Side-chain changes in a minibinder against a YCII-related protein

This site on a YCII-related domain-containing protein from Micrococcaceae poses a problem of mixed chemistry. Glutamates and glutamines line a helical surface, with methionine, phenylalanine and tryptophan among or beside them. A binder has to cover nonpolar surface without leaving the neighboring polar groups short of partners. All structures and binding outcomes here come from computation, and none from experiment.

Target sequence: MPQFMISVWHAPGIQQRPTGPYGSEEEMQAAFQAVGEFNEQLQAEGAWVFACGLDAPELASVVDGRREEPRVTQGPLAKSMESMGGFWIVEASGPEQAREIATRASRACGQRVELRPLQG

Starting binder, a helical design of 67 residues: SRERRRFLLELFLEDVEKMKREGKDPKKVRPYSVAYMGGYAARILDREDMTFEEIIEALKREIRRLQ

In silico complex, binder last:
């Protein structure tokens, strides 16, 4: 069955805020509850593969081992751009079902999401 | 940070206590943990057969550790 990544992206600095992209603790907690319900639905439907949040991009590093001496620099690959904050990997029968799943993900977390097919 | 981690665990503890009061199956807690803690959940939800009492105690223990 085809697999898709559904990912949430944030502007610089968003993940350092106590409530992330949300305006209050209450708003964040409500969104996290809705995401939990969505995650439960995915598992019951047999569409769940994996999901995880990522730490803030300030904790990332860029590793370039293409030369004899590897280069390592702190921070995300694309400076001053949006960075991935979290993702789901889901199974869906095709693009129509995948878009329906991504719509529910977006509504649950209150954020735009990117839907991208895995190679296969 | 430690402080943000502790904050998120306290909010999640509130949600878990609510799930218990509502009579939910404790096995359904894990889908709700993902947004709060991602992979950190494995530190707390380390068995599939945990009771609500075990989950709540594990959360409280970790919150105390992070103080």
């Amino acid at each position: 069955m085809p697999q898709f990544m559904i990912s949430v992206w944030h502007a610089p600095g968003i993940q350092q805020r106590p409530t992330g992209p949300y305006g209050s603790e209450e708003e964040m907690q409500a969104a996290f509850q809705a995401v939990g319900e969505f995650n439960e639905q995915l598992q019951a439907e047999g569409a769940w593969v994996f999901a995880c949040g990522l730490d803030a991009p300030e904790l990332a590093s860029v590793v370039d081992g293409r030369r004899e001496e590897p280069r390592v620099t702190q921070g995300p690959l694309a400076k001053s751009m949006e960075s991935m904050g979290g993702f789901w990997i889901v199974e869906a029968s095709g693009p129509e079902q995948a878009r329906e799943i991504a719509t529910r993900a977006s509504r649950a977390c209150g954020q735009r999401v990117e839907l991208r097919p895995l190679q296969g | 940070s430690r402080e943000r981690r502790r904050f998120l665990l306290e909010l999640f503890l509130e949600d878990v206590e609510k799930m218990k009061r509502e009579g939910k199956d404790p096995k359904k807690v894990r889908p709700y943990s993902v947004a709060y803690m991602g992979g950190y959940a494995a530190r707390i939800l380390d068995r599939e057969d945990m009771t609500f009492e075990e989950i709540i105690e594990a959360l409280k223990r970790e919150i105390r550790r992070l103080q």

Each mutant is built on, and compared with, the working design, meaning the best one so far. Target residues are labeled as such; all others belong to the binder.

1. Asp15→Ile + Pro31→Tyr + Arg43→Tyr. Asp15 hydrogen-bonds to target Gln29, Pro31 rests on target Asn39 and Glu40, and Arg43 has no lasting contact. The combination is predicted to be neutral and is not kept. Tyr31 additionally reaches target Gln43 and Trp48, while Ile15 loses the hydrogen bond, so gain and loss may cancel.

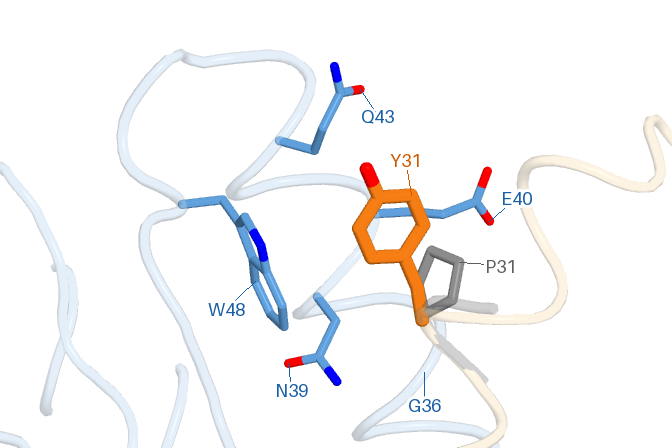
Pro31→Tyr near target Asn39, Glu40, Gln43 and Trp48, with the old side chain gray, the new one orange and target residues blue. Only one of the repeated predictions is pictured each time, with dashes for its possible hydrogen bonds; the description keeps to bonds found in a majority of the models.

2. Leu11→Arg + Tyr32→Thr. Leu11 lies against target Glu25 and Gln29; Tyr32 covers target Gln33, Gly36 and Glu37 and hydrogen-bonds to target Glu40. The calculation strongly disfavors the pair. No reliable bound arrangement emerges, so contacts cannot show which change is responsible.

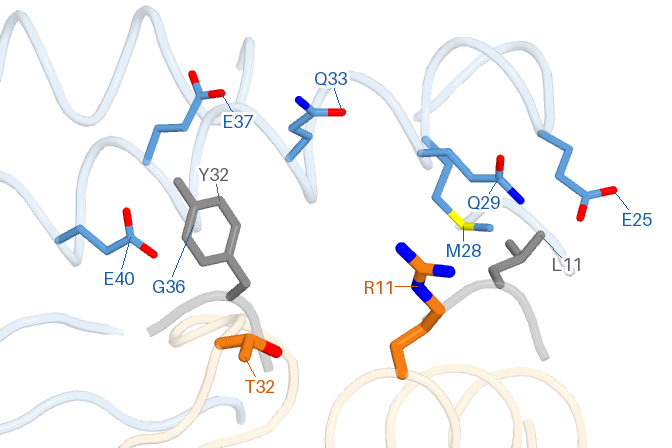
Leu11→Arg and Tyr32→Thr with target Glu25, Gln29, Gln33 and Glu40.

3. Tyr32→Arg + Val34→Ile + Gly38→Phe. Tyr32 lies along the target helix, Val34 touches target Ala51 on a strand, and Gly38 grazes target Cys52 and Gly53. This mutant is predicted to bind far more weakly and cannot be placed with confidence. Crowding where glycine gives way to a ring is one possible cause, but it is not isolated.

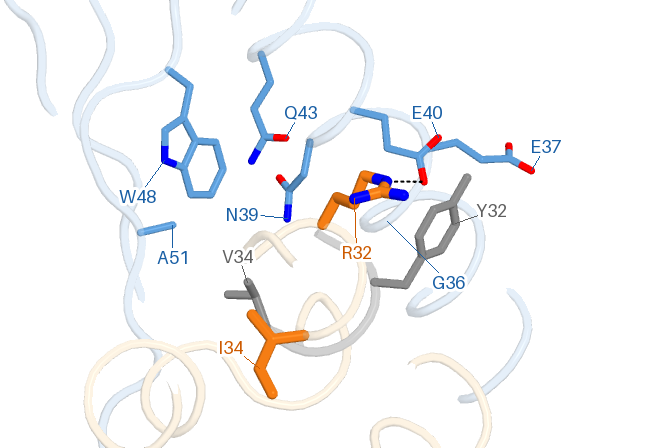
Tyr32→Arg and Val34→Ile with target Glu37, Glu40, Trp48 and Ala51.

4. Lys28→Leu. Lys28, in the binder's second helix, leans on target Glu40 and forms a salt bridge with it. The change is expected to reduce affinity. Leucine still touches the glutamate but cannot pair with its charge, and that uncompensated loss probably accounts for the result.

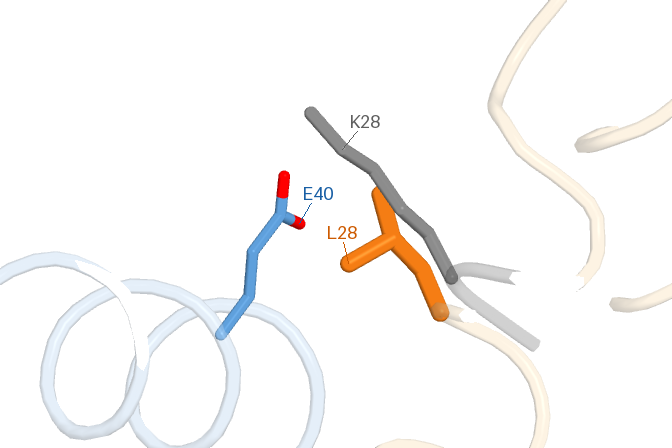
Lys28→Leu beside target Glu40.

5. Tyr32→Leu. The tyrosine spans target Gln33, Gly36 and Glu37 and hydrogen-bonds to target Glu40. The prediction is neutral, and the starting binder remains the working design. Leu32 settles on target Phe32 and Gln33, suggesting that new nonpolar packing can offset the missing hydrogen bond.

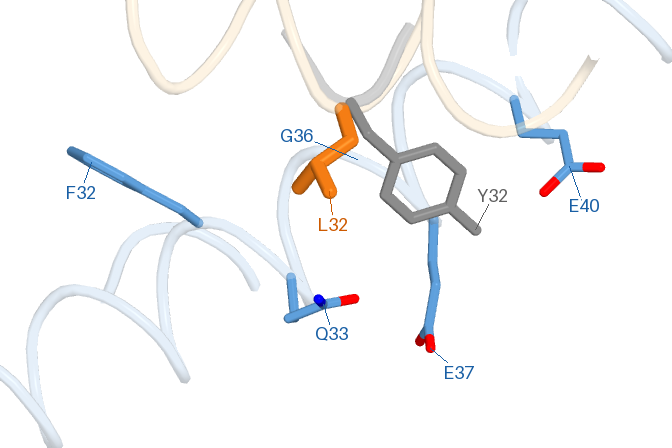
Tyr32→Leu with target Phe32, Gln33, Gly36, Glu37 and Glu40.

6. Leu11→Met + Pro31→Leu. Leu11 contacts target Glu25 and Gln29; Pro31 touches target Asn39 and Glu40, with a backbone hydrogen bond to the former. The pair is expected to enhance affinity greatly and becomes the working design. Met11 adds target Met28, while Leu31 keeps the backbone bond and adds target Gln43 and Trp48. Lys28 trades its salt bridge for a hydrogen bond to target Gln43. Greater nonpolar burial is the likely reason, though neither change can be credited alone.

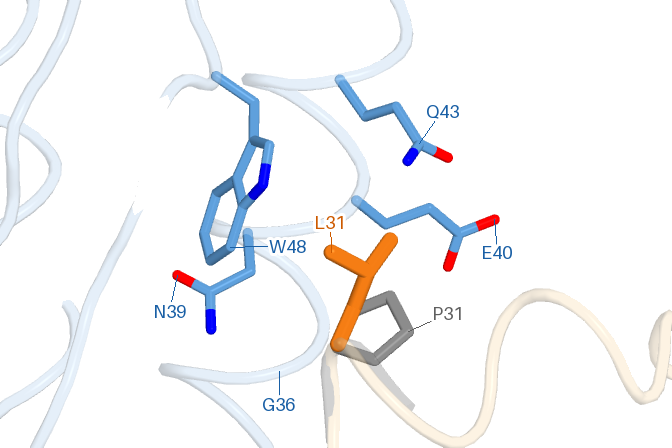
Pro31→Leu with target Asn39, Glu40, Gln43 and Trp48.

7. Glu14→Arg + Tyr36→Arg. Glu14 hydrogen-bonds to target Gln29, and Tyr36 sits against target Phe32. Together the changes are predicted to be strongly deleterious. Arg14 only brushes the glutamine, and Arg36 remains on the phenylalanine. Both the lost bond and the replacement of an aromatic partner by a flexible, charged one could contribute.

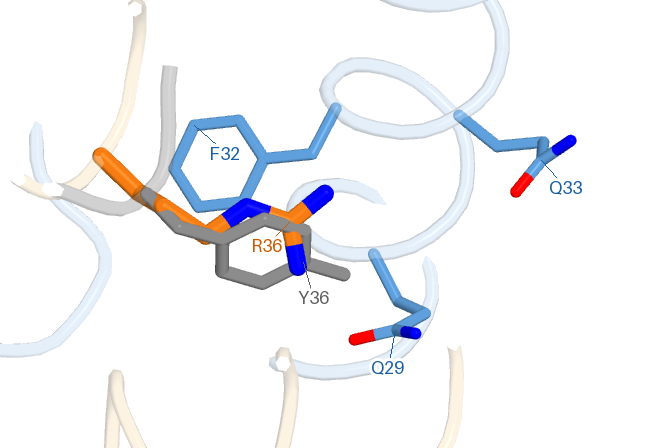
Tyr36→Arg with target Gln29, Phe32 and Gln33.

8. Gly39→Pro. Gly39, in the third helix, makes only glancing contact with target Cys52. The calculation favors this change, which is carried forward. Pro39 now rests against the cysteine. Its ring probably fills a small gap and may also stiffen the local backbone.

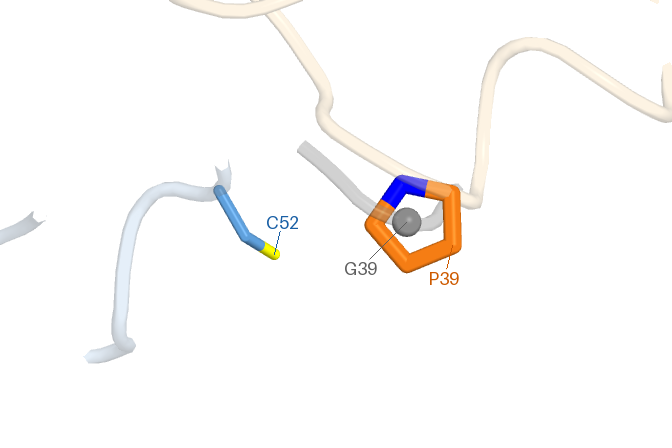
Gly39→Pro beside target Cys52.

9. Arg4→Leu + Glu14→Gln + Tyr32→Phe. Arg4 lies on target Pro18 and hydrogen-bonds to its backbone; Glu14 and Tyr32 bond to target Gln29 and Glu40, respectively. Much weaker binding is predicted, with no dependable model of the complex. Leucine and phenylalanine cannot make the former side-chain hydrogen bonds, which may matter, but the individual costs are unknown.

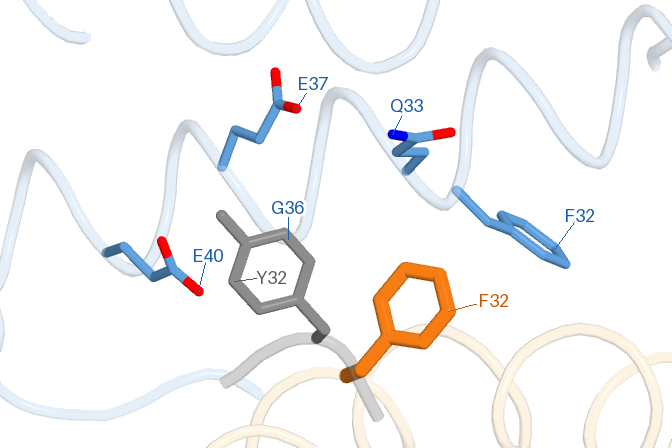
Tyr32→Phe with target Gln33, Gly36, Glu37 and Glu40.

10. Lys28→Tyr. In the working design, Lys28 touches target Glu40 and hydrogen-bonds to target Gln43. The mutant is disfavored by the calculation. Tyr28 retains only the glutamate contact. As in mutant 4, a positive charge and a polar interaction disappear with nothing to replace them, a plausible source of the penalty.

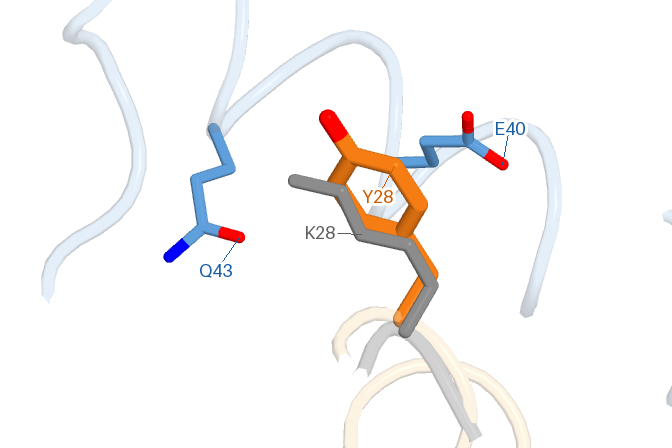
Lys28→Tyr with target Glu40 and Gln43.

11. Leu31→Gly. Leu31 nestles among target Asn39, Glu40, Gln43 and Trp48. Removing its side chain is expected to reduce affinity sharply. Gly31 preserves the backbone hydrogen bond to target Asn39 but none of the packing. The side chain therefore appears to contribute substantially, although glycine may also loosen the helix.

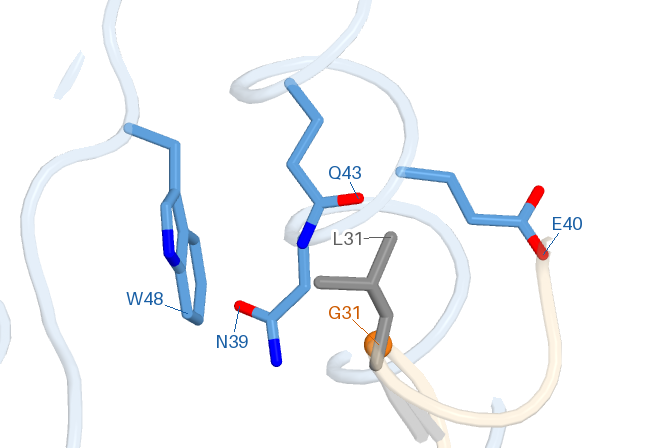
Leu31→Gly with target Asn39, Glu40, Gln43 and Trp48.

12. Tyr36→Asn. The tyrosine ring meets target Phe32. This change is predicted to be highly deleterious. Asn36 still touches the phenylalanine, and a new salt bridge from Lys24 to target Glu40 does not rescue the mutant. A small polar amide is probably a poor substitute for a broad aromatic surface, even when contact persists.

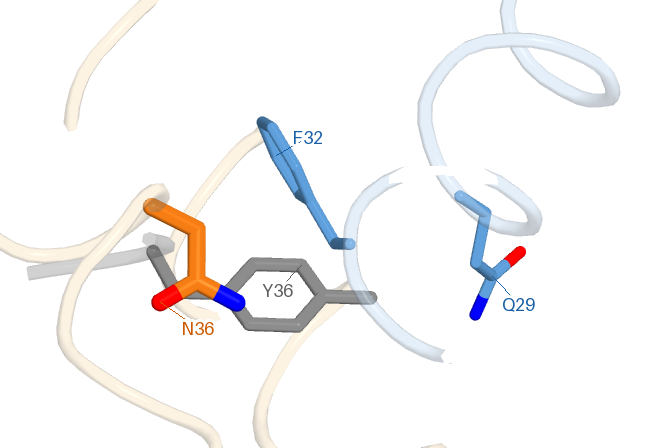
Tyr36→Asn with target Gln29 and Phe32.

13. Leu8→Val. Leu8, in the first helix, only skims target Met28 and Phe32. The mutant is predicted to bind more weakly. Val8 has no persistent target contact, and Arg4 loses its packing against target Pro18. The shorter, β-branched side chain may leave this end of the helix less well seated.

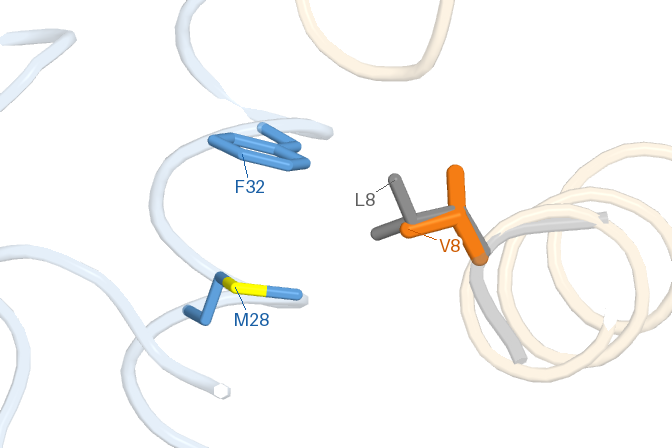
Leu8→Val with target Met28 and Phe32.

14. Val34→Phe. Val34 abuts target Ala51. The calculation disfavors the replacement. Phe34 contacts target Trp48 and leaves the alanine, which suggests that the ring is too large for the spot valine occupies. An added aromatic contact need not repay the loss of a compact fit.

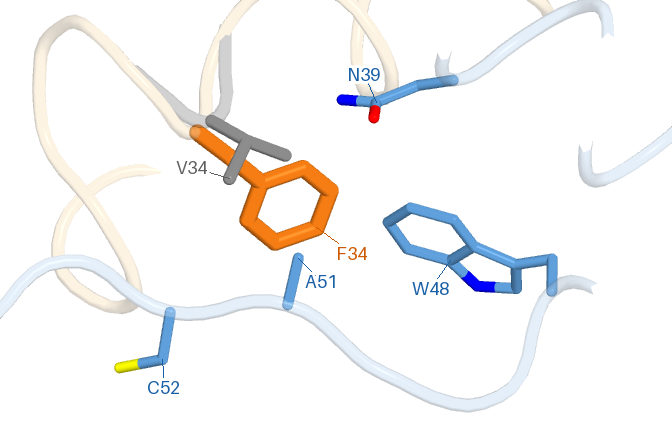
Val34→Phe with target Trp48, Ala51 and Cys52.

15. Phe7→Leu. Phe7 lies across target Glu25 and Met28. Predicted binding is essentially unchanged, so phenylalanine stays. Leu7 holds only the glutamate contact, but Leu8 now presses against target Met28 and may make up the difference.

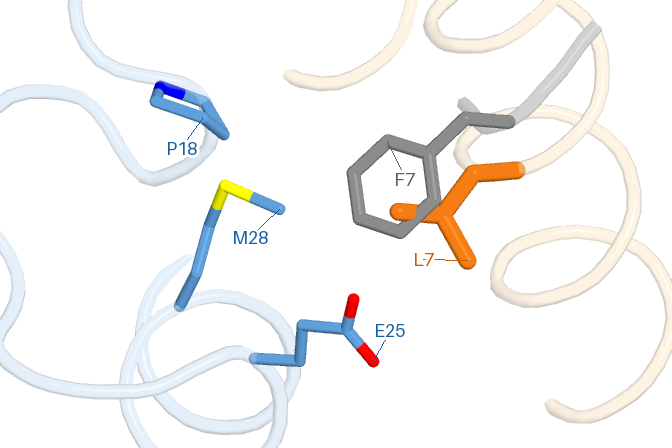
Phe7→Leu with target Pro18, Glu25 and Met28.

16. Glu10→Lys + Asp15→Thr + Lys28→Leu. Glu10 has no stable target contact, Asp15 hydrogen-bonds to target Gln29, and Lys28 engages target Glu40 and Gln43. The set is predicted to be beneficial and enters the working design. Thr15 bonds to both target Gln29 and Gln33, Tyr36 gains a bond to target Gln29, and Lys10 stays off the interface. Leu28 touches target Glu40, which now forms a salt bridge with Lys24. These polar gains may explain why a change disfavored alone in mutant 4 is tolerated here, though the three contributions cannot be separated.

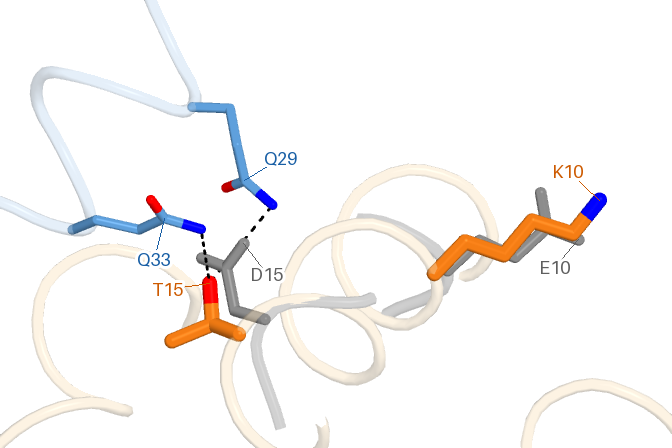
Asp15→Thr and Glu10→Lys with target Gln29 and Gln33.

17. Glu14→Asp + Leu31→Met + Tyr36→Arg. Glu14 and Tyr36 both hydrogen-bond to target Gln29, Tyr36 also covers target Phe32, and Leu31 contacts target Asn39, Gln43 and Trp48. A large drop in affinity is expected. Met31 keeps leucine's partners, but Asp14 and Arg36 lose the glutamine bonds, and Thr15 releases target Gln33. Mutants 7 and 12 make the loss of Tyr36 a likely contributor.

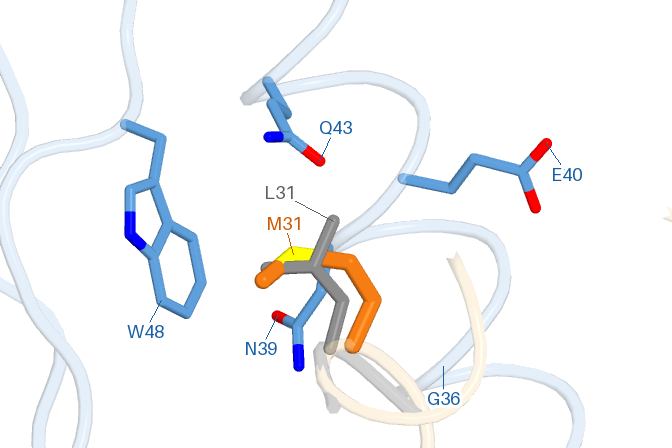
Leu31→Met with target Asn39, Glu40, Gln43 and Trp48.

18. Leu28→His + Tyr32→Leu + Ala35→Phe. Leu28 touches target Glu40, Tyr32 covers target Gly36, Glu37 and Glu40, and Ala35 sits against target Phe32. The mutant is strongly disfavored by the calculation, and its binding geometry is uncertain. Because Tyr32→Leu alone is predicted to be neutral in the starting binder, crowding by Phe35 is a reasonable but unproven suspect.

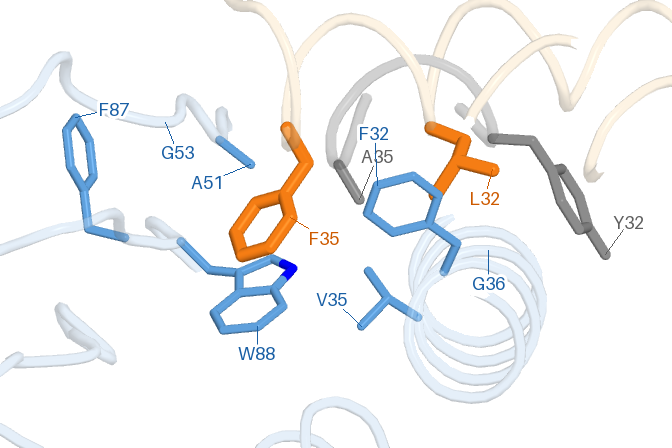
Ala35→Phe and Tyr32→Leu with target Phe32, Val35, Phe87 and Trp88.

The best design overall is mutant 16, which carries Glu10→Lys + Leu11→Met + Asp15→Thr + Lys28→Leu + Pro31→Leu + Gly39→Pro. It is predicted to bind far more tightly than the starting binder, and its interface is modelled with confidence.

Final sequence: SRERRRFLLKMFLETVEKMKREGKDPKLVRLYSVAYMGPYAARILDREDMTFEEIIEALKREIRRLQ

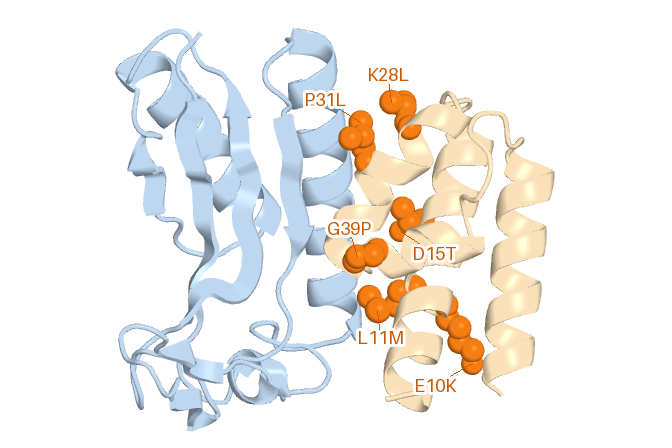
The whole final complex, with the target pale blue, the binder pale orange and side chains that differ from the start as orange spheres.

For this target, the predictions favor a nonpolar center on the binder's second helix. Position 31 needs a substantial hydrophobic side chain, such as leucine, reaching target Gln43 and Trp48, and position 36 fares best with tyrosine against target Phe32. Compact residues suit the close approaches: Val34 at target Ala51, Pro39 at target Cys52 and, less certainly, Ala35 at target Phe32.

Around that center, the favored designs place Met11 on target Met28, keep Leu8, and hold Arg4 at the backbone of target Pro18. They offer hydrogen bonds to target Gln29 and Gln33 from positions 14 and 15, and a lysine near target Glu40 or Gln43. Positions 7 and 32 each tolerate leucine as a single change. The predictions argue against stripping the side chain from position 31, putting asparagine or arginine at 36, shortening Leu8, placing a bulky ring at 34, or removing Lys28 without a compensating polar contact.